Reshaping a helical minibinder against TonB

The target was the energy transducer TonB from Carboxylicivirga, possibly a single domain of it: MERLNQYEGNTTLFYGAKPIDDSEPLYFIVEQMPVFPGGEQGLRKYISQSVKYPVEAQKMRAQGRVYISFVVDKNGNLKDIKVARSVDYNLDKEALRVISNMPKWIPGYLNGEPVDVSYTIPINFILQCNADRMLNVDNF

The starting binder had 64 residues: MSKEERLMARILELNRQYYEMMSELNKEYPAESPESVEMFYRKSQEIKEMMVEKIREAVRKSRQ

Predicted complex (target, then binder):
């Protein structure tokens, strides 16, 4: 059976399919990556505490990994926040809400200069066997 | 090619390689279990650290 999920090759290439802005290069990996306040642990904590499994998604037993991409600009502000890989409308909406409410980041740097960096965060929604228990997404 | 142009070409190539490795990792570890998600996280951090170091090396070499 070869009707595999076509989207595995179409995960929208969340790490740089692009579109590359012709006016400035867009980076995905640089000398100093953008940093969420409190670093990696701060980011994991923020997501863990912020994400809420939508009730409608629980009822439909929707789960998976939603990818949200955005650009951390030279000033640490987030722009171009979008769903890079969709799973379910309600999960996508919740993931967007969480990312959109993030505080300012420390921008990325390349060769001593702040640069815009494309960043993609996976938000994982996994249901447990017990339907009355919500599993918090905690794996960024 | 100027020194600056060689650095930029190297940086863009490393970004392309990073993209490819992350795309493959995403295929290998779908979000189907907590174990797969944790493995994706760990390996993605390893790839990021490796590529950041390659970027740093390229910048250092460009200053010589």
């Amino acid at each position: 059976m070869e009707r595999l999920n076509q989207y595995e090759g179409n995960t929208t290439l969340f790490y740089g399919a692009k579109p590359i802005d012709d006016s400035e290069p867009l980076y995905f990996i640089v000398e100093q990556m953008p940093v969420f306040p409190g670093g990696e642990q701060g980011l994991r904590k923020y997501i863990s505490q912020s994400v809420k499994y939508p009730v409608e998604a629980q009822k439909m037993r929707a789960q998976g990994r939603v990818y949200i991409s955005f650009v951390v600009d030279k000033n640490g502000n987030l722009k171009d926040i979008k769903v890079a890989r969709s799973v379910d409308y309600n999960l996508d909406k919740e993931a967007l809400r969480v990312i959109s409410n993030m505080p300012k980041w420390i921008p990325g740097y390349l060769n001593g200069e702040p640069v815009d960096v494309s960043y993609t965060i996976p938000i994982n929604f996994i249901l447990q066997c017990n339907a009355d228990r919500m599993l918090n997404v905690d794996n960024f | 090619m100027s020194k600056e142009e060689r650095l930029m070409a190297r940086i863009l190539e490393l970004n392309r390689q990073y993209y490819e490795m992350m795309s493959e990792l995403n295929k290998e570890y779908p979000a189907e279990s907590p174990e797969s998600v944790e493995m994706f996280y760990r390996k993605s951090q390893e790839i990021k650290e490796m590529m950041v170091e390659k970027i740093r090396e390229a910048v250092r070499k460009s200053r010589q």

The site centred on TonB residues Y27 to E31. The binder's first helix met this stretch through M8, I11, N15 and Y18, and its second through M51, V52, I55, R56 and V59. The region around the connecting loop reached a second patch, at TonB R65 and Y67. All structures and binding outcomes here were computed, and none was measured. Each step made substitutions in the parent sequence, the best binder so far.

1. F40K was predicted to bind better and became the parent sequence. The phenylalanine, in the second helix, had rested against TonB R65, whereas the lysine only grazed TonB Y15. The binder shifted, its N26 losing a hydrogen bond to TonB Y67 and its E32 gaining a salt bridge with TonB R65. The benefit may have come from freeing that arginine for an acidic partner.

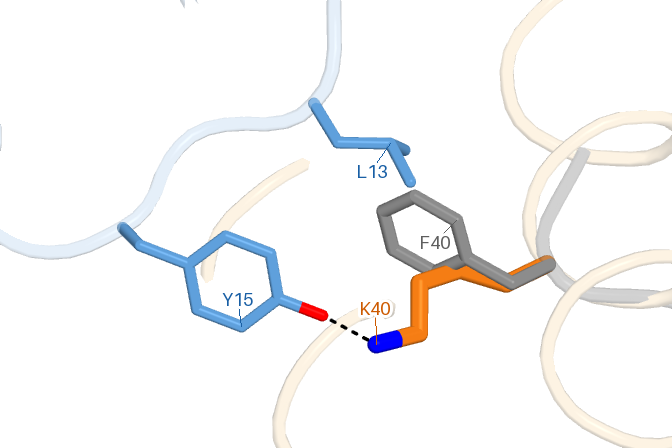
F40K beside TonB L13 and Y15, with the old side chain gray, the new one orange and target residues blue. Here and below, any dashes link polar atoms that lie close in one sampled model; only those that persist from model to model count as bonds in the text.

2. L12F ranked about level with the parent sequence and was not kept. The leucine had skimmed TonB P25 and Y27, and the larger ring packed against TonB I20 and Y27. However, the binder moved and lost its E32 salt bridge, possibly cancelling the added packing.

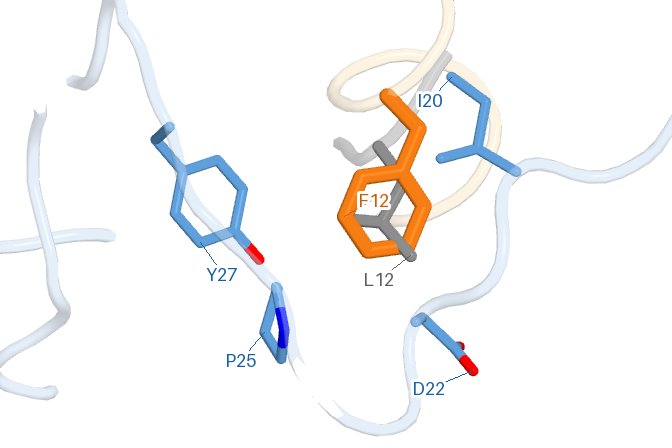
L12F with TonB I20, D22, P25 and Y27.

3. Y18Q was predicted to weaken binding and was dropped. The tyrosine had covered TonB F28 and I29, while glutamine reached only I29. A broad ring probably suited this hydrophobic pair better than a polar amide.

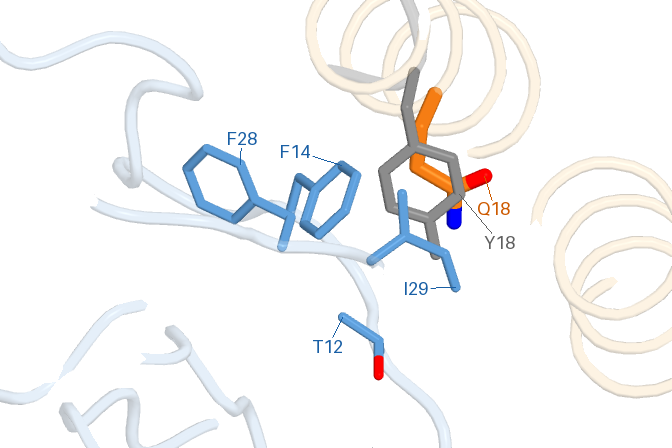
Y18Q with TonB T12, F14, F28 and I29.

4. N15F+M22E ranked far lower. The variant could not be placed reliably on the target, so its contacts were unknown. Binder M22 had had no consistent partner, but N15 had hydrogen-bonded to the backbone of TonB F28 and I29. A phenylalanine side chain cannot do that, making it a plausible but unproven cause.

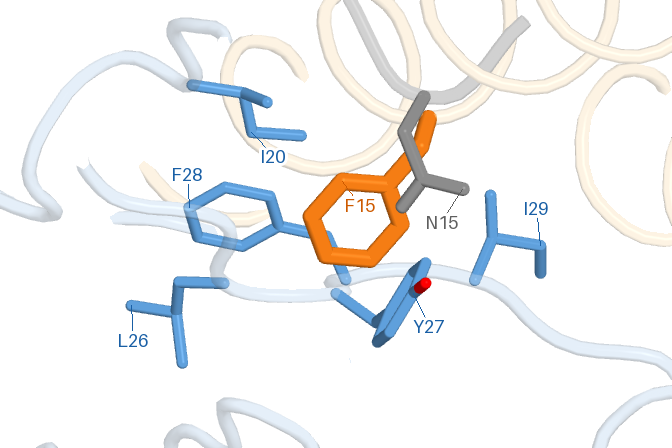
N15F overlaid on the parent's pose, near TonB Y27, F28 and I29.

5. With Y18M+K40Y, the modelled interaction got much weaker. Methionine retained TonB I29 but let go of F28. The new tyrosine, unlike the lysine, lay against TonB R65 and P122 and hydrogen-bonded to Y67. Yet the binder shifted and N15 lost its bonds to the target backbone, suggesting that gains at one patch came at the other's expense.

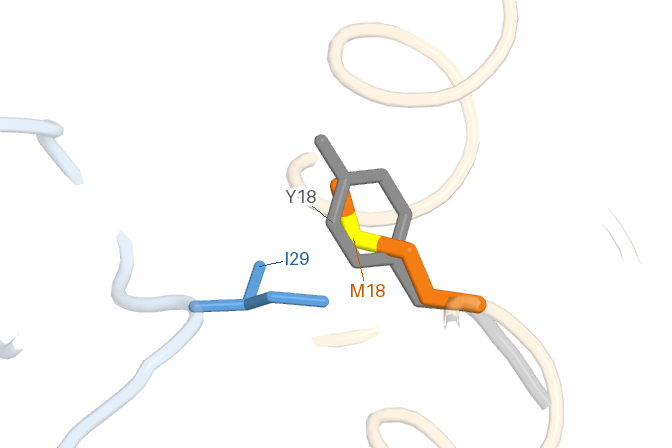
Y18M beside TonB I29, with the old binder overlaid on the new pose.

6. E32H+S44F was expected to hurt badly. In the binder's loop, E32 had formed a salt bridge with TonB R65 and hydrogen bonds with R65 and Y67; histidine found no lasting partner. F44 packed against TonB T12 and L13, where serine had hardly reached, but this apparently could not make up for the lost polar network.

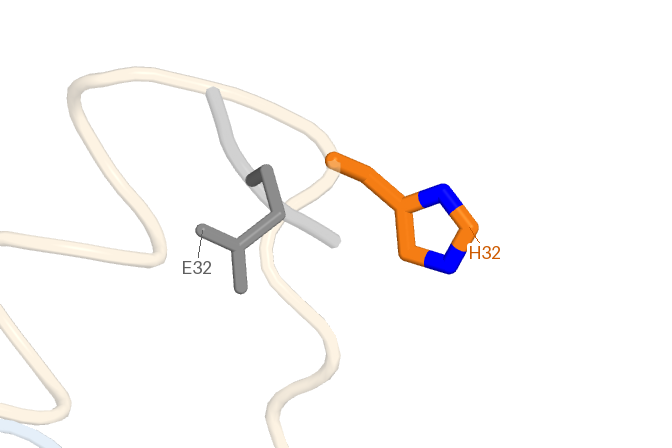
E32H, with the old binder overlaid on the new pose and no target residue near enough to draw.

7. N15F+I55F was predicted to bind far worse. F55 touched TonB I29, V30 and E31, just as isoleucine had. F15 merely brushed TonB F28, without the asparagine's hydrogen bonds. The contacts pointed to position 15, although the extra bulk at 55 may also have mattered.

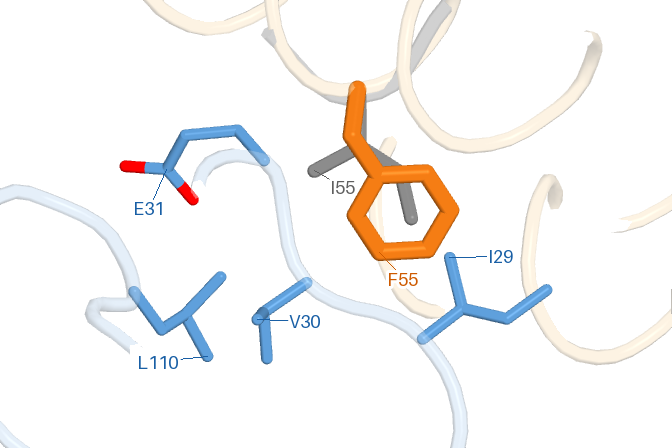
I55F with TonB I29, V30, E31 and L110, the old binder overlaid on the new pose.

8. L12F+I55V ranked higher, and both substitutions joined F40K in the parent sequence. The smaller valine still met TonB I29, V30 and E31, while F12 only skimmed TonB D22. As the binder resettled, its M8 reached TonB L110 and its N15 packed against TonB I29. Since L12F alone had been neutral, I55V seemed to make the difference, on its own or together with F12, perhaps by allowing a closer fit.

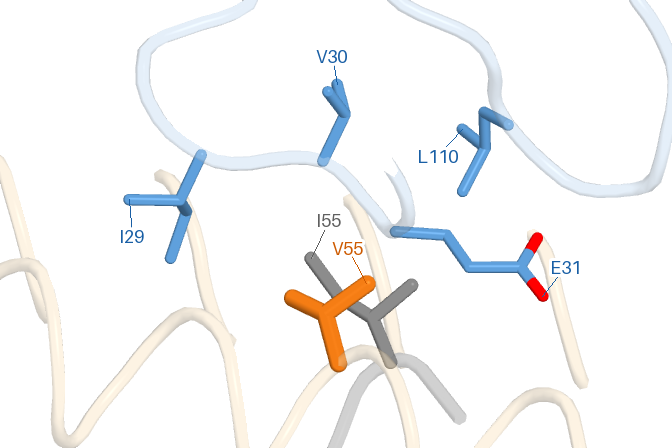
I55V with TonB I29, V30, E31 and L110.

9. L25M+Y41K was predicted to weaken binding greatly. Position 25 had no regular target contact before or after. Binder Y41 had lain against TonB Y67 and P122, ring-shaped partners well suited to an aromatic side chain. Lysine abandoned both and just reached TonB N139.

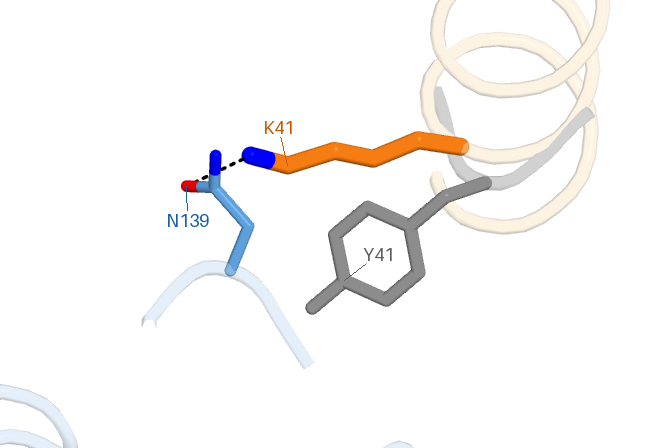
Y41K near TonB N139, with the old binder overlaid on the new pose.

10. L14I+N15G made the modelled interaction far weaker. Isoleucine firmed up a marginal contact with TonB I29, but glycine had no side chain to bond with the target backbone. Glycine also tends to destabilize helices, so either effect could have contributed.

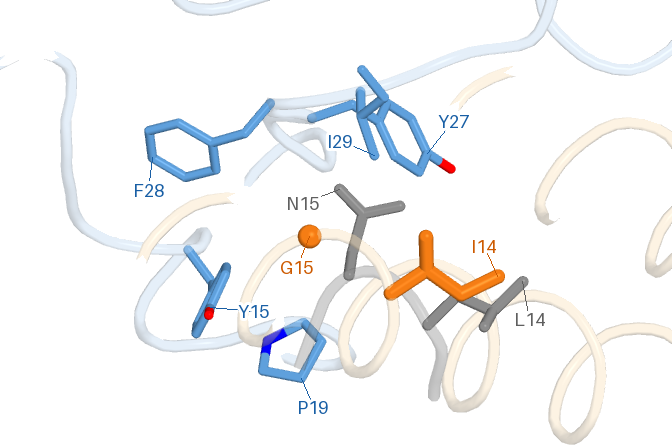
L14I+N15G with TonB Y15, P19, Y27, F28 and I29.

11. V37S+K40F left predicted binding essentially unchanged, and the parent sequence stayed. Serine gave up the valine's packing against TonB Y67 and R85. Phenylalanine, replacing a barely engaged lysine, took over those partners and added TonB F14, so one substitution may have compensated for the other.

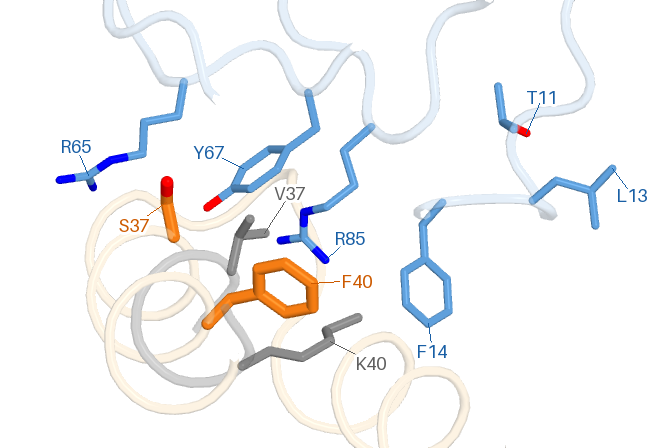
V37S+K40F with TonB F14, R65, Y67 and R85.

12. L14N+Y41H ranked much lower. Asparagine lost the leucine's light touch on TonB I29, and histidine held neither TonB Y67 nor P122. Binder V37 also left TonB Y67 and R85. A smaller, more polar ring seemed a poor stand-in for tyrosine, though it was not tested alone.

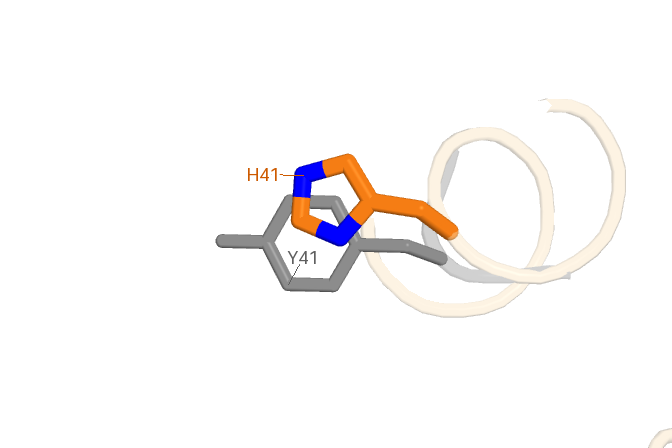
Y41H, with the old binder overlaid on the new pose and no target residue within drawing range.

13. Y41K by itself was predicted to bind worse. Packing against TonB Y67 and P122 gave way to a glancing contact with TonB D138, and the binder shifted. This isolated a cost of replacing the tyrosine. The contacts did not clearly explain why the drop had been larger with L25M.

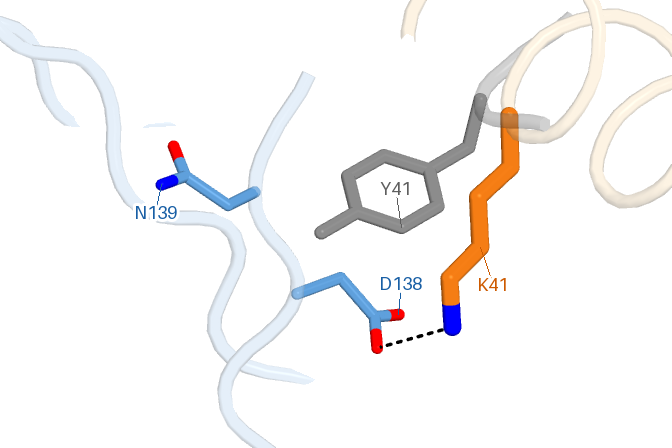
Y41K near TonB D138 and N139, with the old binder overlaid on the new pose.

14. E38Q+R56N was expected to hurt considerably. Neutral glutamine lost the glutamate's salt bridge with TonB R65. Asparagine still touched TonB E31 but lacked the longer arginine's hydrogen bond to that residue's backbone. Each patch thus lost a polar link, and their shares of the cost could not be separated.

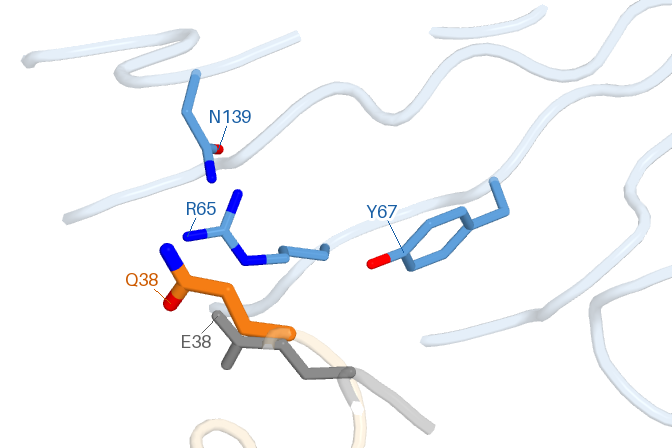
E38Q with TonB R65, Y67 and N139.

15. K40F alone ranked far lower. The restored ring packed against TonB R65 and P122, where lysine had only grazed TonB L13. However, the binder moved, parting its M8, N15 and Y18 from their packing with TonB L110, Y27 and F28, respectively. The same ring had been tolerated alongside V37S, perhaps because serine left it room to sit elsewhere.

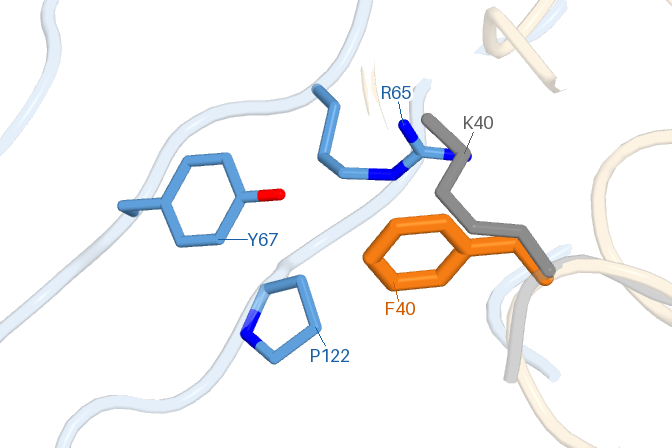
K40F with TonB R65, Y67 and P122, the old binder overlaid on the new pose.

16. For Y18K+K48Y, the modelled interaction got much weaker. K18 still reached TonB F28 and I29, and Y48 turned faint contacts with TonB I29 and M33 into real packing. Meanwhile binder V52 lost TonB M33, and binder R56 stopped packing against TonB E31. Crowding by the new ring, or a charge on a hydrophobic surface, could have been responsible.

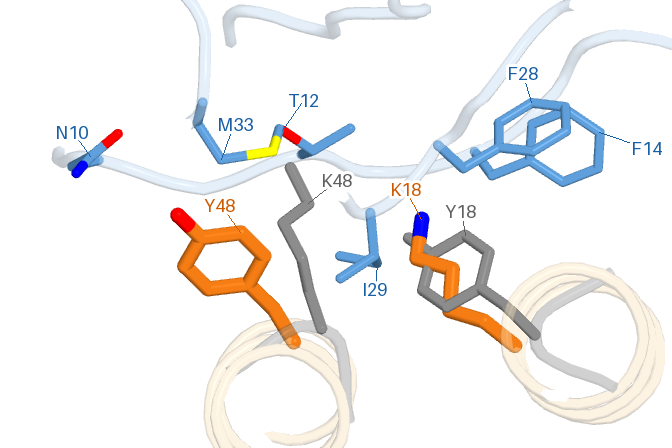
Y18K+K48Y with TonB F14, F28, I29 and M33.

17. I11V+Y19M was predicted to strengthen binding and was kept. Valine preserved the isoleucine's contacts with TonB Y27 and L110. Position 19 exchanged TonB P19 for Y15 and F28, aromatic partners that a flexible methionine can fit well. That was the more visible change, but neither substitution was tested separately.

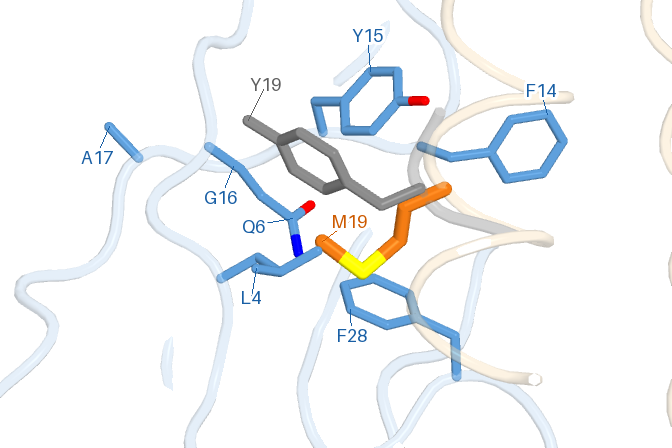
Y19M with TonB F14, Y15, A17 and F28.

The best design carried I11V+L12F+Y19M+F40K+I55V and was predicted to bind far better than the start: MSKEERLMARVFELNRQYMEMMSELNKEYPAESPESVEMKYRKSQEIKEMMVEKVREAVRKSRQ

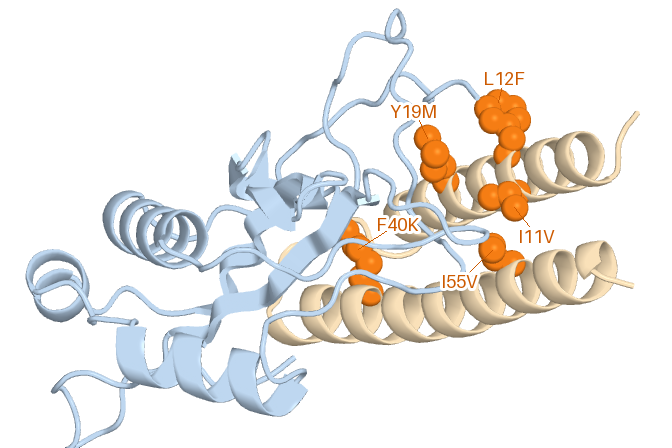
The final complex, with TonB pale blue, the binder pale orange and side chains that differ from the start as orange spheres.

The predictions favored a binder that held both patches at once. Along TonB Y27 to E31, that meant an asparagine at binder position 15 to bond with the backbone, a tyrosine at 18 to cover the hydrophobic side chains, and probably an arginine at 56. Around them, the preferred binder residues were modest and nonpolar: V11, M19 and V55, each introduced as part of a pair. At TonB R65, Y67, R85 and P122, the predictions favored a tyrosine at binder position 41 and, on paired evidence, glutamates at 32 and 38 facing the arginines. Lysine suited position 40. The changes to avoid were removing those polar links, replacing the binder's Y18 or Y41, and placing a ring at 40 while V37 remained, which added local contacts but disturbed the other patch.